# Editing a nanobody against a Bacillus sigma-70 region 4 protein

The target was an RNA polymerase sigma-70 region 4 domain-containing protein from Bacillus.

Target sequence: MQVSFMQDLEQEIEMLKIQIQDLEIEHKFLIKNMNMTAPKFNGVVNYEKERVLGGKVPLGLDEILIRNNKIADKMHVLTELVKEKQTVMDQGRLVMEKMTDLEKRIMYYRDVKGMNLKQIAELLNYSYDHIRRVSSNMKRWDDQALSMTHK

Starting nanobody, numbered sequentially along the chain: EVQLLESGGGLVQPGGSLRLSCAASGFRFDLYLMSWVRQAPGKGPEWVSGIMQFTGTGYYADSVKGRFTISRDNSKNTLYLQMNSLRAEDTAVYYCAREKGPLGLSVESVDYRGQGTLVTVSS

All structures and outcomes described here were predicted by computation, and none was measured in an experiment.

## 1. Candidate P102E

The edit P102E, in the binder's CDR3 loop, left predicted binding unchanged. Proline had rested against target M75 and H76. Glutamate kept these contacts, reached target T79 and hydrogen-bonded to H76, but it also brought a negative charge near target E80. Repulsion may have cancelled the gains, and the starting design remained the template for further edits.

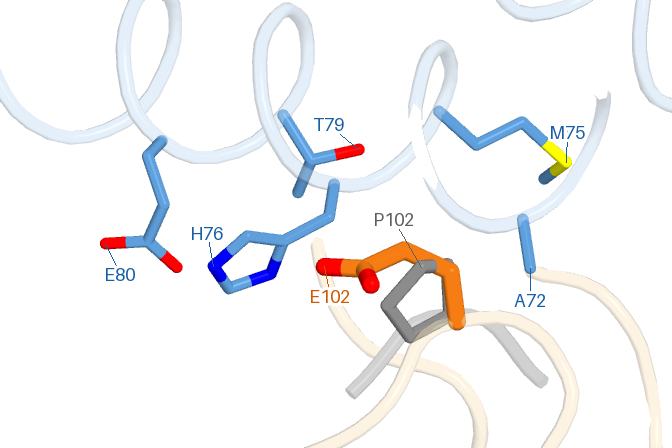
P102E beside target M75, H76, T79 and E80, with the old side chain gray, the new one orange and target residues blue. The close-ups each come from a single predicted structure, whose polar contacts are dashed; only those that persist from model to model count as bonds in the text.

## 2. Candidate K100R

With K100R in CDR3, the nanobody was predicted to bind about as well as before. Lysine had only grazed target K83, and arginine found no lasting partner. Exchanging positive side chains at the margin of the interface apparently mattered little, so the template was kept.

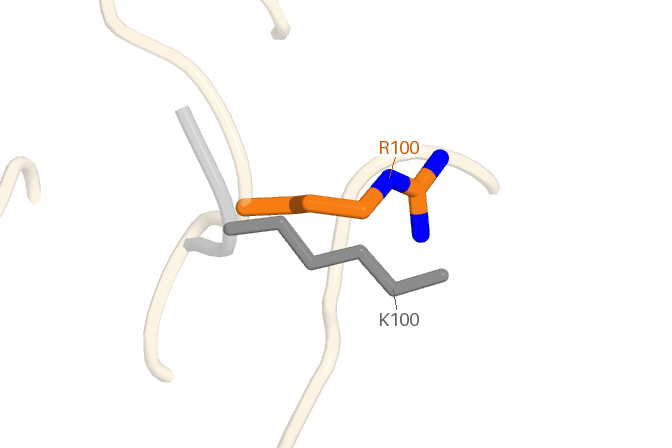
K100R, with no target residue near enough to be drawn.

## 3. Candidate T57I

T57I, in CDR2, improved the modelled interface. Threonine had touched target K28, whereas isoleucine lay against E24 and I25 as well. Its larger, nonpolar side chain probably suited the surface formed by I25 and the hydrocarbon portions of E24 and K28. This candidate became the template.

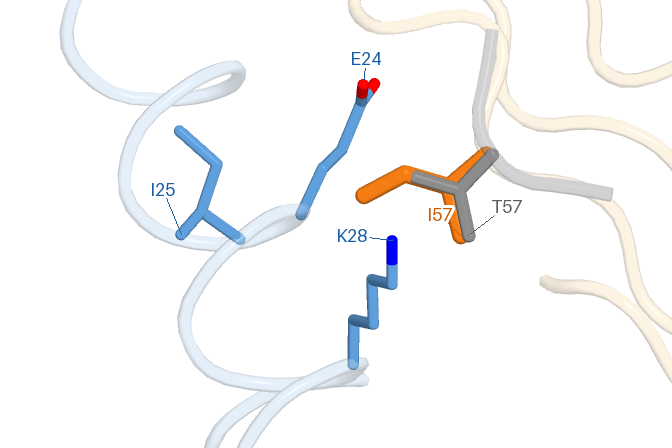
T57I beside target E24, I25 and K28.

## 4. Candidate R28Y/G101Y

The R28Y/G101Y candidate was expected to be a stronger binder. In CDR1, tyrosine kept arginine's contact with target Q86, replaced the salt bridge to D90 with a hydrogen bond and removed a positive charge near R93. In CDR3, where glycine had scarcely reached target H76, tyrosine lay against A72 and H76 and hydrogen-bonded to D73.

Among the surrounding changes, binder Y32 gained a hydrogen bond to target K83, while binder Q53 lost one to target T79. Either reduced repulsion or added aromatic packing could have helped, and both edits entered the template.

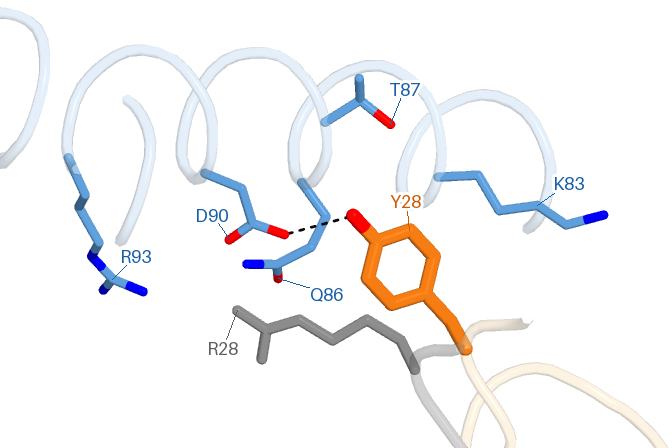
R28Y beside target Q86, D90 and R93.

## 5. Candidate M52R

Predicted binding was greatly reduced by M52R in CDR2. Methionine had sat against target E24 and H27, but the arginine variant could not be placed reliably on the target. A long, charged side chain may have been hard to accommodate despite the nearby E24, although there were no dependable contacts to confirm this. The edit was discarded.

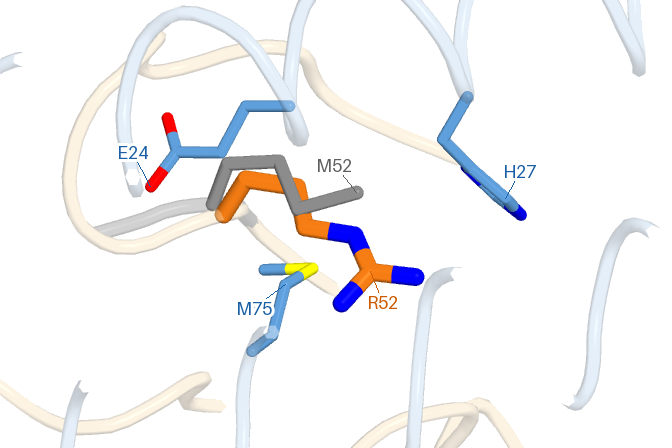
M52R near target E24, H27 and M75, with the variant superimposed on the template's pose.

## 6. Candidate M52V/Q53R

The paired CDR2 edits M52V/Q53R made no appreciable difference to predicted binding. Valine retained methionine's contact with target E24 but not with H27. At binder position 53, glutamine had leaned on E24, while arginine formed a backbone hydrogen bond with it and also hydrogen-bonded to target T79.

Meanwhile, binder Y101 lost its contacts with target A72, D73 and H76. Gains in one loop may have been offset in another, and the template stayed as it was.

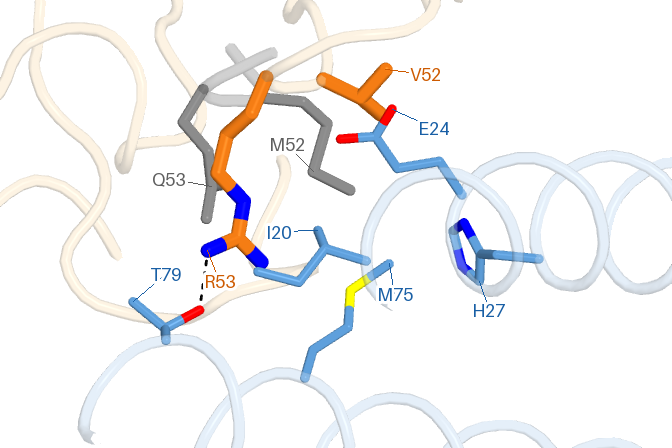
M52V/Q53R among target I20, E24, H27, M75 and T79.

## 7. Candidate Y101R/L103F

With Y101R/L103F in CDR3, the nanobody was predicted to bind worse. Arginine formed a salt bridge with target D73 but gave up tyrosine's packing against A72 and H76. Phenylalanine kept leucine's contacts with target H27, I71 and A72 and lost M75. The new charge pair seemingly could not repay the lost packing, though this candidate did not separate the two edits. Neither was retained.

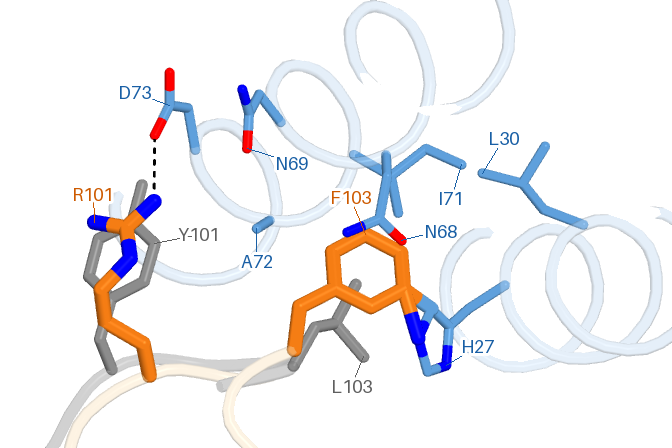
Y101R/L103F near target H27, I71, A72 and D73.

## 8. Candidate Y59R

The modelled interface deteriorated sharply with Y59R in CDR2. Tyrosine had hydrogen-bonded to target H27 and rested against H27 and I31. In the variant, the nanobody shifted and arginine met target F5 instead. The ring and its hydroxyl probably helped to seat the binder in a way that a flexible, charged side chain could not. The template kept Y59.

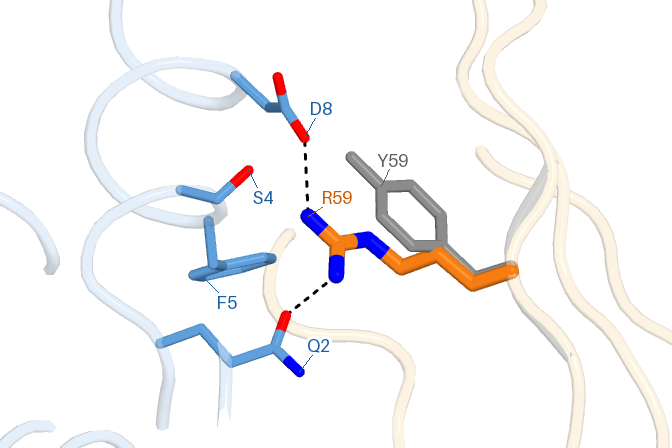
Y59R near target Q2, S4, F5 and D8, with the old binder superimposed on the new pose.

## 9. Candidate M52V

M52V on its own improved predicted binding. Valine again touched target E24 and gave up H27. Its binder neighbour Q53 exchanged packing against target E24 for a backbone hydrogen bond to it and a hydrogen bond to T79, and binder I57 regained contact with E24. A compact nonpolar side chain may have let CDR2 settle more favorably.

Binder Y101 kept its contacts this time, which suggested that Q53R had masked the benefit in candidate 6. M52V joined the template.

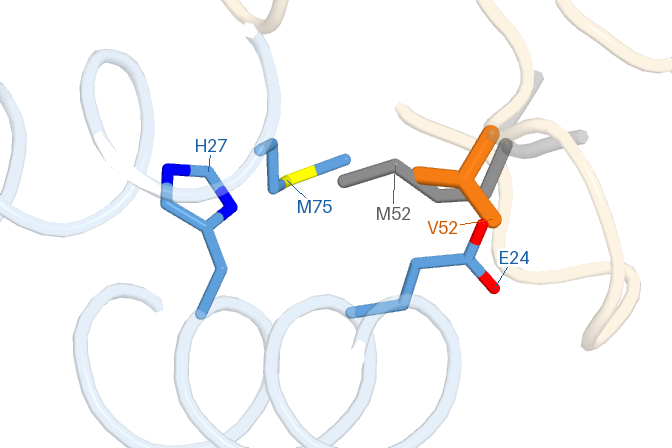
M52V beside target E24, H27 and M75.

## 10. Candidate L105N

L105N, in CDR3, was expected to give neither a stronger nor a weaker binder. Leucine had only brushed target H27, and asparagine made no persistent contact. Nearby, binder P102 gained target A72, while binder L103 lost target I71. Position 105 appeared to be peripheral, and the edit was not carried forward.

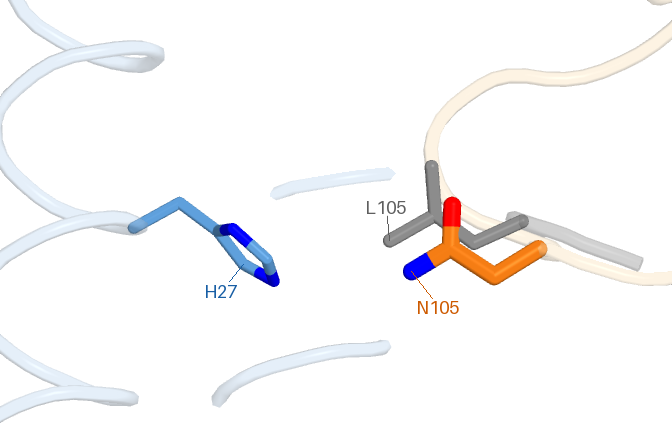
L105N near target H27.

## 11. Candidate Y28G

Predicted binding was essentially unchanged by Y28G in CDR1. Glycine lost tyrosine's packing against target Q86 and its hydrogen bond to D90, so these contacts apparently contributed little. This hinted that the gain in candidate 4 had come from adding binder Y101 or removing binder R28. The template retained Y28.

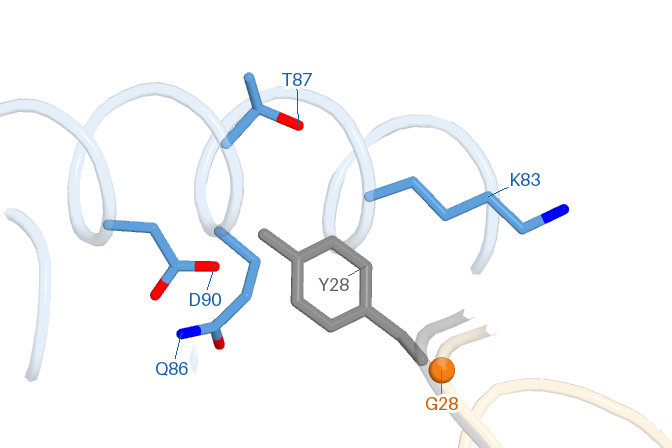
Y28G beside target K83, Q86, T87 and D90.

## 12. Candidate V52G

The CDR2 edit V52G was expected to make a weaker binder. Glycine hardly reached target E24, against which valine had rested, and binder F54 also lost its packing there. Together with the methionine and arginine variants, this suggested that position 52 needed some nonpolar bulk, but not a long side chain. Valine stayed in the template.

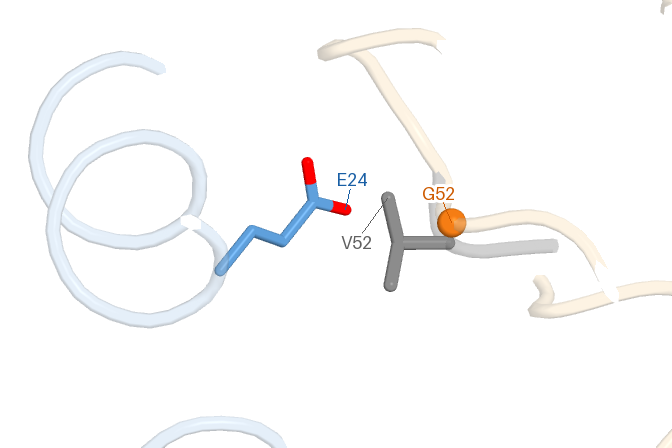
V52G beside target E24.

## 13. Candidate D30E/L103F

D30E/L103F left the modelled interface about as favorable as the template's. In CDR1, glutamate preserved aspartate's salt bridge to target K17. In CDR3, phenylalanine held target H27, A72 and M75 but lost I71. Conserving charge at one site and hydrophobicity at the other probably explained the tolerance. The result also pointed toward Y101R as the problem in candidate 7, without isolating it. Neither edit was adopted.

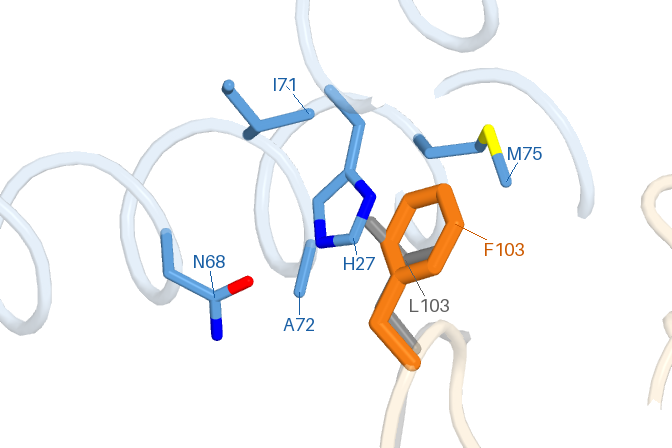
L103F among target H27, N68, I71, A72 and M75.

## 14. Candidate L31D

After L31D in CDR1, the nanobody was predicted to bind far worse. Leucine had nestled against target V82 and K83, whereas aspartate had no stable partner, and the salt bridge from binder D30 to target K17 disappeared too. Despite the charge on K83, this patch probably favored a hydrophobic group that could cover V82 and the lysine's hydrocarbon stem. The template kept leucine.

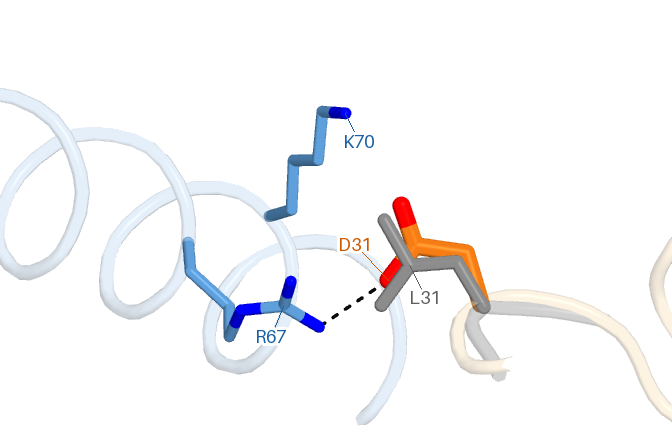
L31D near target R67 and K70, with the old binder superimposed on the new pose.

## 15. Candidate L31D/Y101G

L31D/Y101G greatly reduced predicted binding. The nanobody adopted a different pose, in which binder position 31 left target V82 and K83 and formed salt bridges with R67 and K70 and a backbone hydrogen bond with K74. Glycine kept none of tyrosine's contacts with target A72, D73 and H76.

The new salt bridges apparently did not compensate for the original contacts. Because L31D alone had already been very damaging, the share due to Y101G was unclear. Both edits were discarded.

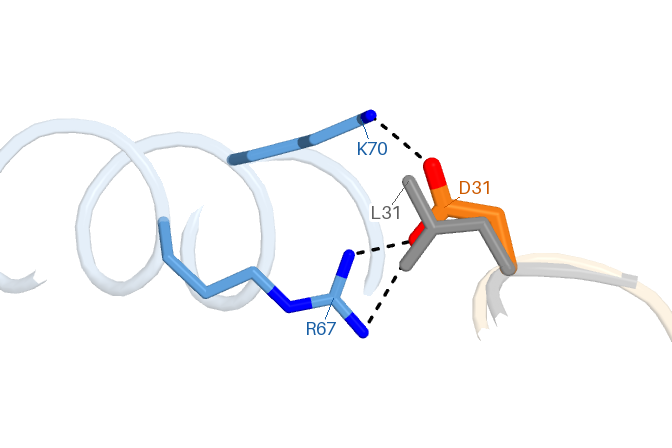
L31D in the L31D/Y101G candidate near target R67 and K70, with the old binder superimposed on the new pose.

## The final design

Candidate 9 was the best overall and differed from the start by R28Y/M52V/T57I/G101Y. It was predicted to bind far better than the starting nanobody, although confidence in its modelled interface was moderate.

Final sequence: EVQLLESGGGLVQPGGSLRLSCAASGFYFDLYLMSWVRQAPGKGPEWVSGIVQFTGIGYYADSVKGRFTISRDNSKNTLYLQMNSLRAEDTAVYYCAREKYPLGLSVESVDYRGQGTLVTVSS

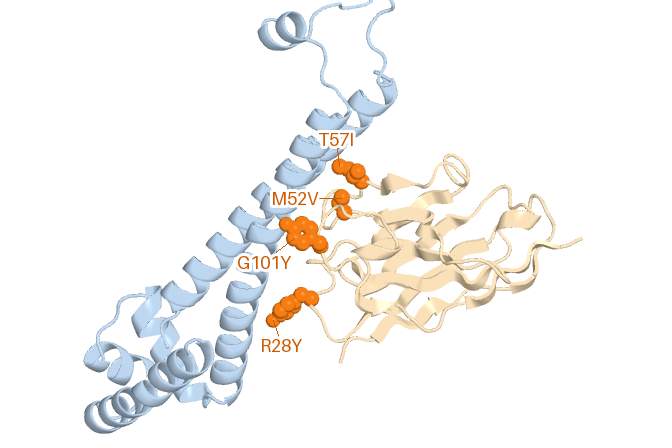
The final complex, with the target pale blue, the binder pale orange and the side chains that differ from the start as orange spheres.

## What this target wants from a binder

The predictions favored nonpolar and aromatic packing against the target's helices, supported by hydrogen bonds. The clearest binder preferences were leucine at 31 against target V82 and K83, tyrosine at 59 against target H27 and I31, compact valine at 52 beside target E24, and isoleucine at 57 across target E24, I25 and K28. Tyrosine at binder position 101, facing target A72, D73 and H76, also appeared favorable, though it was tested only in paired edits.

Binder position 30 accepted either acidic residue opposite target K17, and position 103 accepted leucine or phenylalanine. Binder F54 and T55 gripped the region around target E24 but were never varied, while the edits K100R, P102E, L105N and Y28G mattered little.

The predictions disfavored aspartate at binder position 31, arginine at 52 or 59, and glycine at 52. Even on this highly charged target, replacing a well-seated hydrophobic or aromatic side chain with a charged one was the main thing to avoid.